The starting design is a 64-residue minibinder, modelled with its beta sheet lying across a largely helical surface of the target, the pyrophosphatase PpaX.

Target: MNRAALFDVDGTLADTNHLHVVCWWEALRQAGHDVAMHDIHRAIGLPGEDLLAHLLGDDRDTSEDDGLSAAHTTLYGTYFDRLPPLASAAGLLRELDRRGWRVVLVTSARGDELDALRRAVDADDAITATASSDDVDKGKPAPDPVRHALDLADAPARGAVLVGDTVWDMQAGSRADVACVGLLCGGIPRRDLEGAGARAVYRHPADLLAHLDTSPFAGHTA

Starting design: MREVYEAVKKDPELGLKEAELVSESEHMIIFKLRTEDSDITVTLGRAEIKGKPLYNLDIYEKLR

Structure prediction before any mutation:
Amino acid sequence: MNRAALFDVDGTLADTNHLHVVCWWEALRQAGHDVAMHDIHRAIGLPGEDLLAHLLGDDRDTSEDDGLSAAHTTLYGTYFDRLPPLASAAGLLRELDRRGWRVVLVTSARGDELDALRRAVDADDAITATASSDDVDKGKPAPDPVRHALDLADAPARGAVLVGDTVWDMQAGSRADVACVGLLCGGIPRRDLEGAGARAVYRHPADLLAHLDTSPFAGHTA
Amino acid sequence: MREVYEAVKKDPELGLKEAELVSESEHMIIFKLRTEDSDITVTLGRAEIKGKPLYNLDIYEKLR
């Protein structure tokens, strides 16, 4: 049975959540929306349209959505050449690859943003595949991206572990019947990650790497 | 915005050793310029929200 290690990227392998927060905050502010950064942070991880619906409501002026998303992308492009990895993110992926896990990224990022994230994480040699938003109709918290990642890994849900930093990750993995690990480094409290389905919670990639032998990854011997 | 990159790339007074187009979309262009001493990343963007423009220009230099 093949084993899959499924990884979110923003807030999980790259320390980028707050860059997104500031870029959305500025885009929203220029359109006249006074949205607290705390609320924006809690919405990071949702696809852009779902993020806007979450923050502004279903009854918002949806004719603004494309402009707001473009403004966010324009501002976020400032950082493409200097996205910071989380410490030991590359080492974690390489160690799982060495242990025989098929590593698959599960991300809403695509195109040049995905390329920038992959450069920042710098572990392409250990990554089997990427399940990007281009490949599915529904984003997290729907299970669709996780199921697609399982297909790319040729692995069953029971042979996989999903690592993420948001409640959206935990919900998507749980809905796909995949064991979920939460990381605190994205800024979501332990209680919320556990309530959304995290089986175990670690501080960041280095912490998970140091404790792999007692983690959900230890329950899946080759 | 590609015209800016092409003009910068061809300017002999900038002393460029190399120029590379990193990203191009409807709303954004990112390019890198290599000089004798540094790598320069330029981000140039424009978006529009209900007829109101947003512009982004960022120039980030990393010395070698």

The binder's strands cover target Thr74, Gly77, Thr78, Phe80 and Asp81, while its loops reach Gln30, Ala31, Glu64, Ala70 and Ala71. All structures and effects here are computed predictions, and real binding may differ. Each mutant is compared with the parent sequence, the best design so far, and every replacement is in the binder.

Problem: What does G45N do in the third strand?

Solution: It is predicted to destabilize the complex. Binder Gly45 only grazes target Thr74, and with asparagine the model finds no reliable placement. There may be little room for a side chain here.

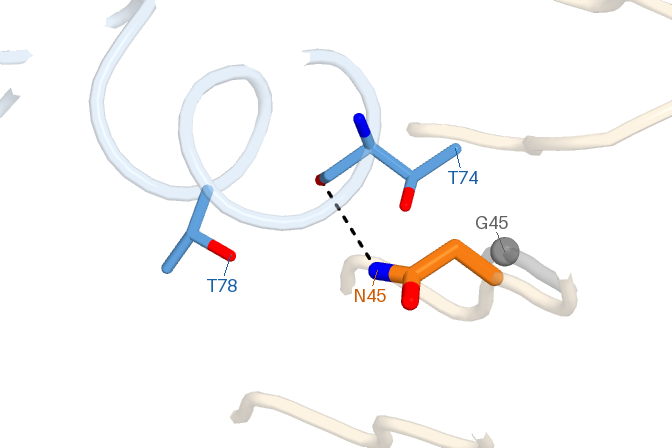
G45N near target Thr74 and Thr78, with the old side chain gray, the new one orange and target residues blue. The close-ups each come from a single predicted structure, whose polar contacts are dashed; a bond that most other predictions lack is treated as absent in the text.

Problem: How does the loop replacement K50Y fare?

Solution: The modelled interaction gets weaker. Binder Lys50 forms a salt bridge with target Asp61 and rests against Glu64. Tyrosine has no positive charge to offer these acids, which may be why the mutant docks uncertainly.

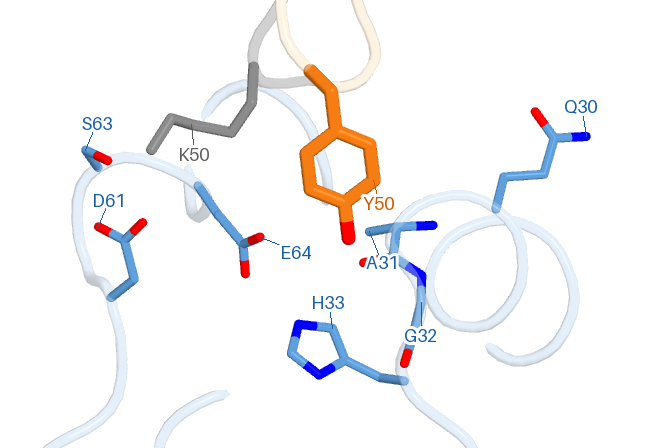
K50Y laid onto the earlier design's pose, near target Ala31, Asp61 and Glu64.

Problem: What if the second strand takes I30W and K32N together?

Solution: This mutant is less likely to bind, by the model. Binder Ile30 lies on target Gly77 and Phe80, and binder Lys32 pairs with target Asp81. Added bulk, lost charge or both could explain why no clear arrangement emerges.

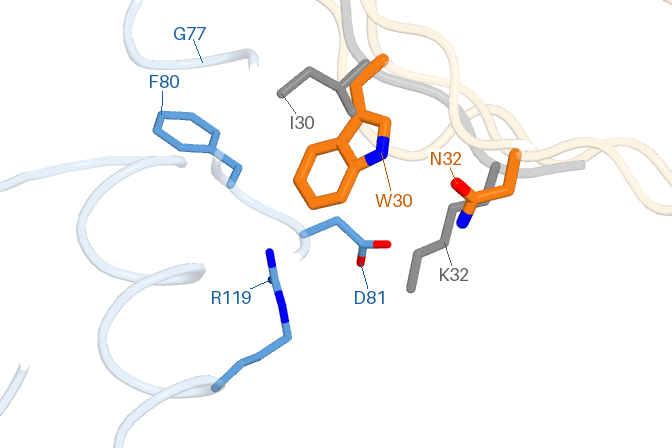
I30W and K32N with target Gly77, Phe80 and Asp81.

Problem: Does L54M, in a loop, make a difference?

Solution: Predicted stability is about unchanged. Binder Leu54 touches target Gln30 and Leu75. Flexible methionine keeps Gln30 and trades Leu75 for Ala71 and Thr74, while binder Asn56 also settles against Thr74. The exchange seems even, and leucine stays.

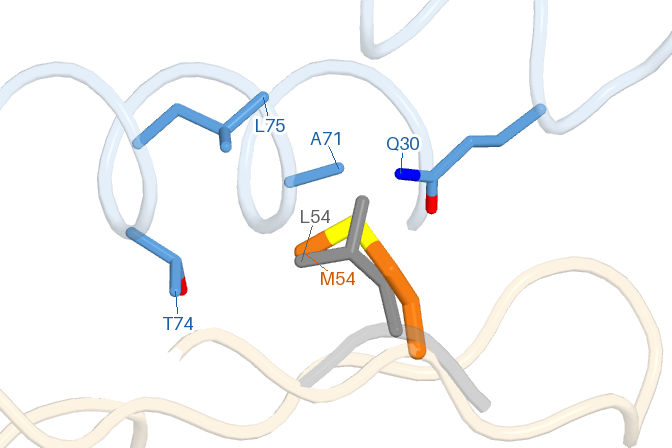
L54M with target Gln30, Ala71, Thr74 and Leu75.

Problem: And L54V at the same position?

Solution: The model expects a less stable complex, and its placement of the binder is doubtful. Valine is shorter than leucine or methionine and branches near the backbone, so it may fall short of target Gln30, which both reach.

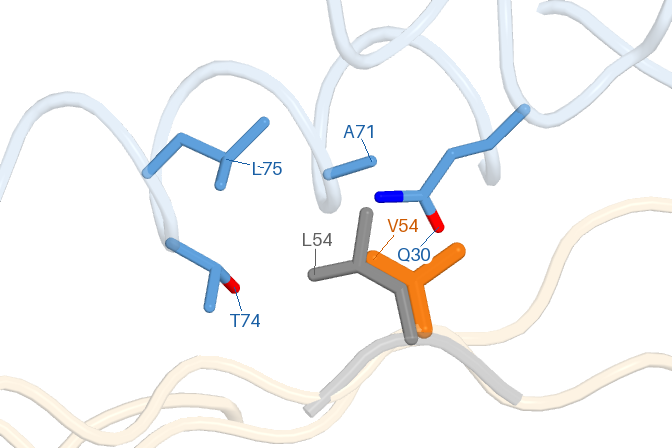
L54V with target Gln30, Ala71, Thr74 and Leu75.

Problem: What follows from combining G45A and Y60F in the sheet?

Solution: Binding becomes less likely, by the model, with no settled pose. Alanine adds a methyl near target Thr74, and phenylalanine removes the hydroxyl from binder Tyr60, which leans on target Arg82. Crowding at position 45 would fit G45N too, but either replacement could be responsible.

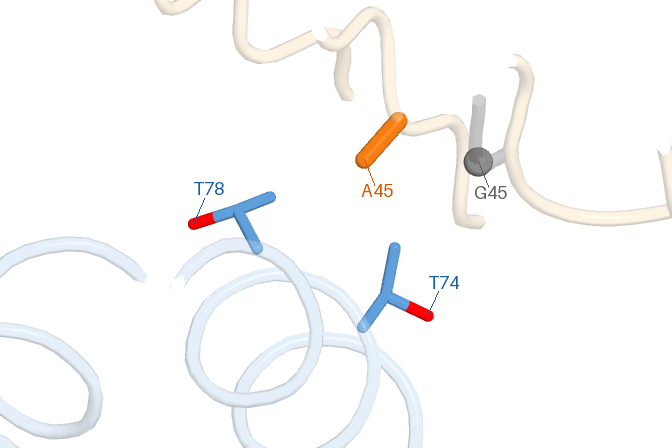
G45A with target Thr74 and Thr78.

Problem: How does the first strand respond to S23V?

Solution: The replacement is predicted to stabilize the complex. Binder Ser23 hydrogen-bonds to target Asp112, and valine gives up that bond while staying in contact. Valine favors beta strands and offers more nonpolar surface, which may outweigh the loss. This mutant becomes the parent sequence.

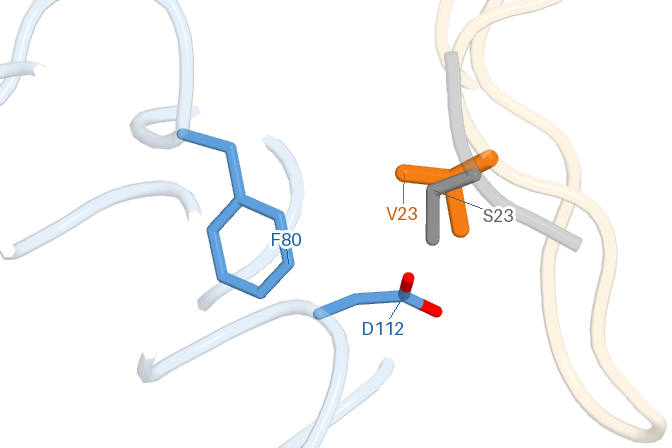
S23V with target Phe80 and Asp112.

Problem: What does I30Y do in the second strand?

Solution: The modelled interaction gets much weaker, and the docking is unreliable. Target Gly77, lacking a side chain, lets binder Ile30 sit close to the helix beside Phe80. An aromatic ring probably fits poorly there, as the tryptophan mutant also hinted.

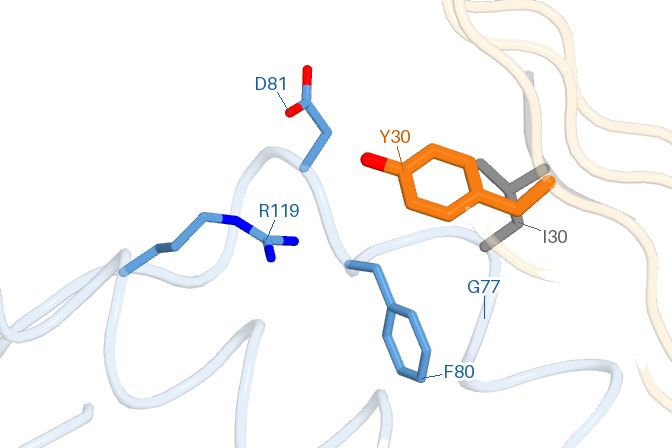
I30Y with target Gly77, Phe80 and Asp81.

Problem: What comes of two loop replacements, H27N and A47P?

Solution: Together they are predicted to destabilize the complex greatly. Binder His27 touches target Ala70, and binder Ala47 touches Ala70 and Ala71. With both changed, no dependable pose remains, and their effects cannot be separated here.

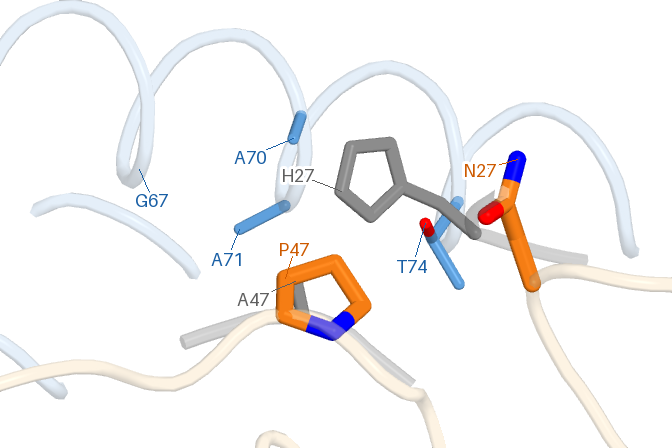
A47P and H27N with target Ala70, Ala71 and Thr74.

Problem: What about A47P alone?

Solution: This mutant is far less likely to bind, by the model, so proline suffices for the loss in this parent sequence. Its placement is again uncertain. Proline restricts the backbone, perhaps straining the loop that meets target Ala70 and Ala71.

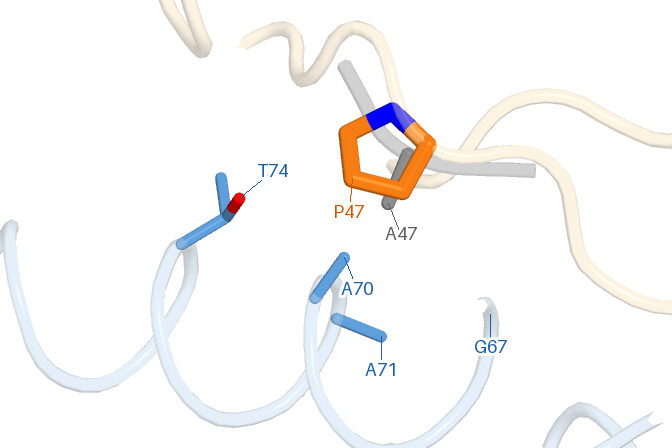
A47P with target Ala70, Ala71 and Thr74.

Problem: How do V22L and N56V act in the first and fourth strands?

Solution: The modelled interaction gets stronger. Binder Leu22 reaches target Asp81, where valine had no steady contact. Binder Asn56 had hydrogen-bonded to target Thr78 and the Thr74 backbone, whereas Val56 nestles against Thr74 and keeps the contact with Leu75.

Nearby contacts shift too. Binder Ile49 gains target Gln30 and loses Leu68, and binder Leu54 leaves target Leu75. Binder Lys50 now lies against target Ala31, hydrogen-bonds to its backbone and forms its salt bridge with Glu64. Closer nonpolar packing may explain the gain, though neither replacement can be credited alone. Both enter the parent sequence.

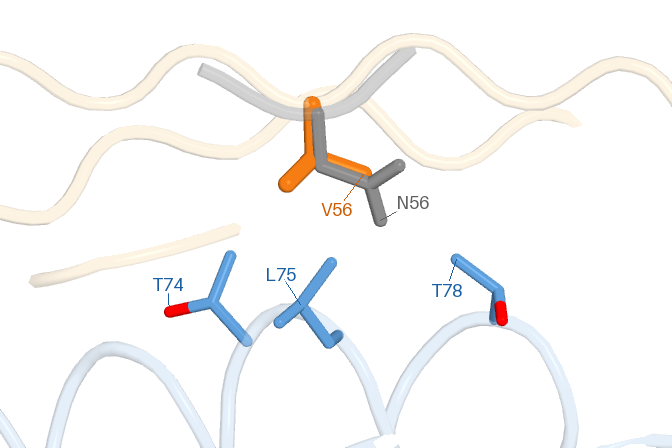
N56V with target Thr74, Leu75 and Thr78.

Problem: What happens to this parent sequence with K50L?

Solution: Predicted stability drops sharply. Leucine still touches target Ala31 and Glu64, but the hydrogen bond and salt bridge are gone. Lysine's charged tip thus appears to matter more than its carbon chain, consistent with K50Y.

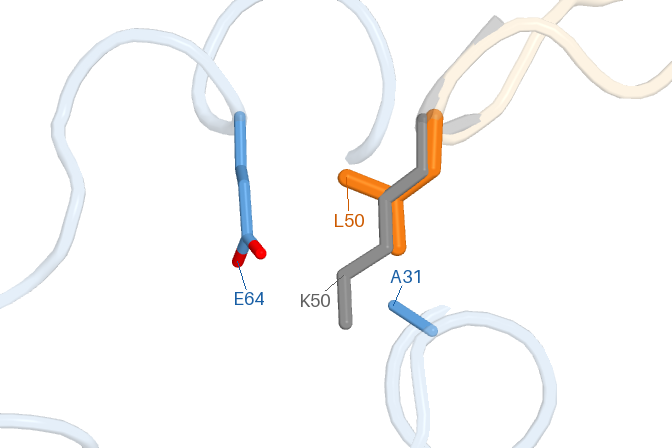
K50L with target Ala31 and Glu64.

Problem: What is the effect of V23R with K50I?

Solution: The model makes binding far less likely and cannot place the binder with confidence. Arginine might in principle pair with target Asp112, but isoleucine removes the charge facing target Glu64. That loss could be enough, so arginine's own effect stays unknown.

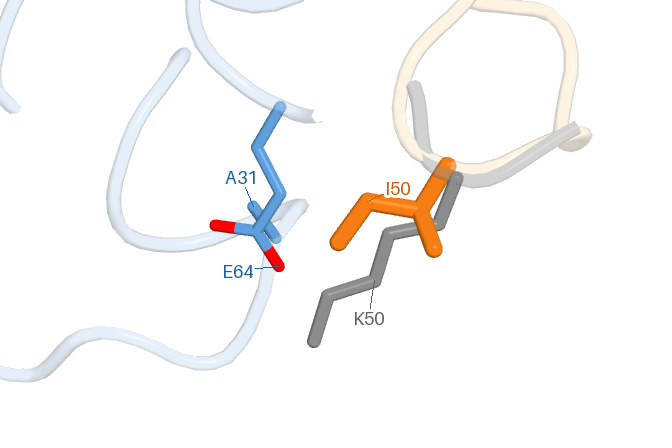
K50I with target Ala31 and Glu64.

Problem: How does V56F play out in the fourth strand?

Solution: A large destabilization is predicted. Binder Val56 fits against target Thr74 and Leu75, while phenylalanine yields no convincing pose. The space that holds asparagine or valine is probably too tight for a ring.

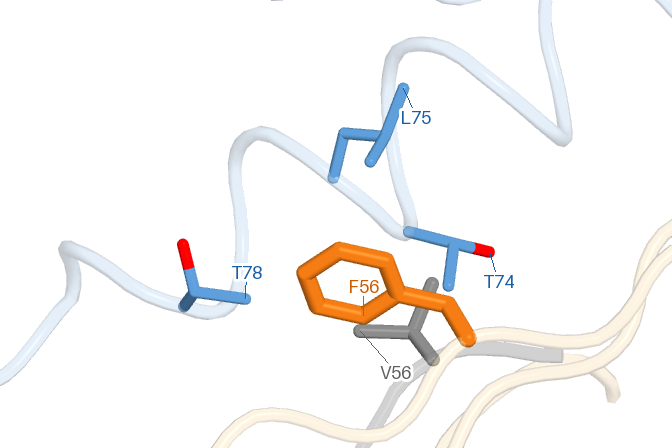
V56F with target Thr74, Leu75 and Thr78.

Problem: What does A47P do in the current parent sequence?

Solution: This time it is predicted to stabilize the complex. Binder Pro47 keeps target Ala70 and Ala71 and adds Thr74, which binder Met28 now touches too. The parent sequence has acquired V22L and N56V since proline was last tried, and these may seat the binder so that the rigid ring fits. A47P is carried forward.

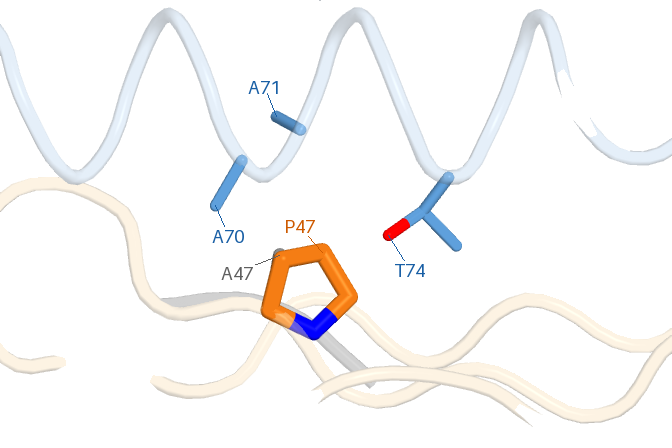
A47P with target Ala70, Ala71 and Thr74.

Problem: With proline in place, what does H27N do?

Solution: The modelled interaction is about as strong as before. Binder His27 rests on target Ala70, while the smaller asparagine only brushes Ala70 and Thr74. The histidine contact seems to contribute little, and the parent sequence stands.

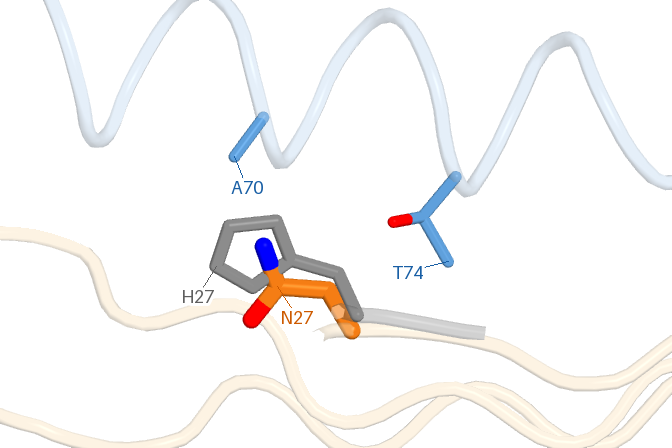
H27N with target Ala70 and Thr74.

Problem: Does K10S in the binder's helix matter?

Solution: The mutant is about equally likely to bind, by the model. Neither lysine nor serine touches the target steadily, so this charge seems dispensable. The replacement is not kept.

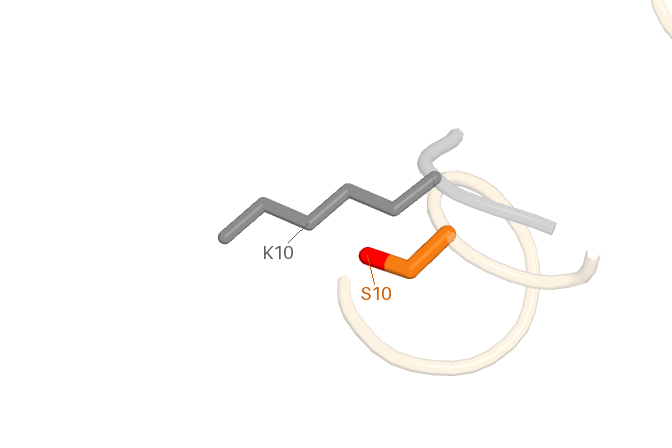
K10S, with no target residue close enough to draw.

Problem: What about R34H in the second strand?

Solution: Predicted stability holds about level. Neither side chain makes a lasting contact with the target. Binder Val23, which by now also touches target Phe80, loses that contact at no evident cost. Arginine is retained.

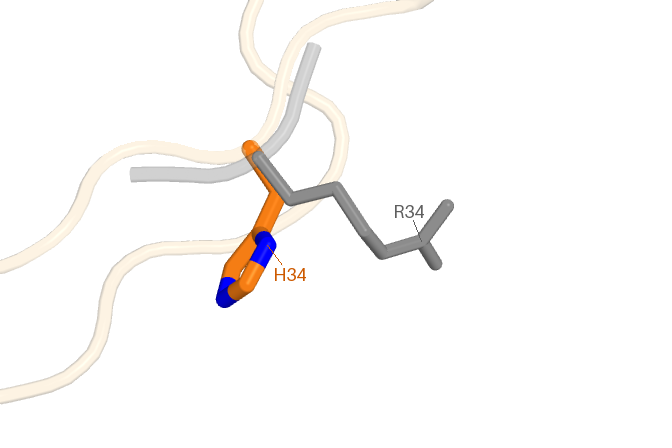
R34H, with no target residue close enough to draw.

The best design carries V22L, S23V, A47P and N56V. By the model it is far more likely to bind than the starting design, and its interface is predicted with confidence.

Final design: MREVYEAVKKDPELGLKEAELLVESEHMIIFKLRTEDSDITVTLGRPEIKGKPLYVLDIYEKLR

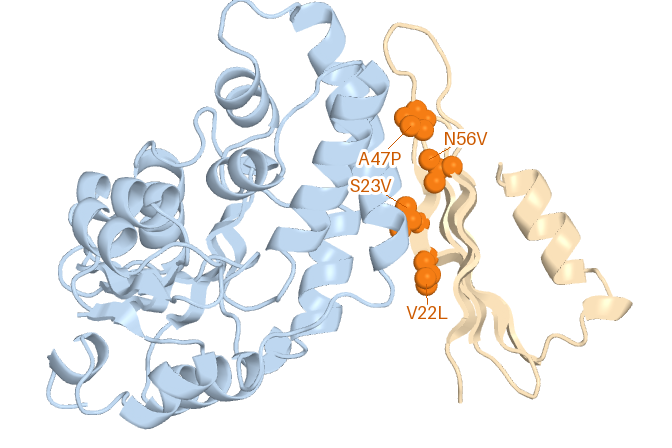
The final complex, with the target pale blue, the binder pale orange and side chains that differ from the start as orange spheres.

For this target, the predictions favor compact nonpolar side chains along the central helix: binder Ile30, with Met28 alongside, over target Gly77 and Phe80, and binder Val56 on target Thr74 and Leu75. Aromatic rings at 30 and 56 are best avoided, and glycine is the safest choice at 45. Valine is preferred to serine at 23, beside target Phe80 and Asp112. Position 54 takes leucine or methionine against target Gln30, while valine is disfavored. Proline at 47 is favored over target Ala70, Ala71 and Thr74, but only with Leu22 and Val56 present, a pair whose benefit was seen only jointly.

Around this core, the predictions favor keeping binder Lys50 by target Ala31 and Glu64 and avoiding hydrophobic substitutes for it. Binder Lys32 and Thr41 meet target Asp81, binder Thr43 and Asp58 meet target Thr78, and binder Tyr60 meets target Arg82, though none was varied alone. Binder positions 10, 27 and 34 appear tolerant of the replacements tried.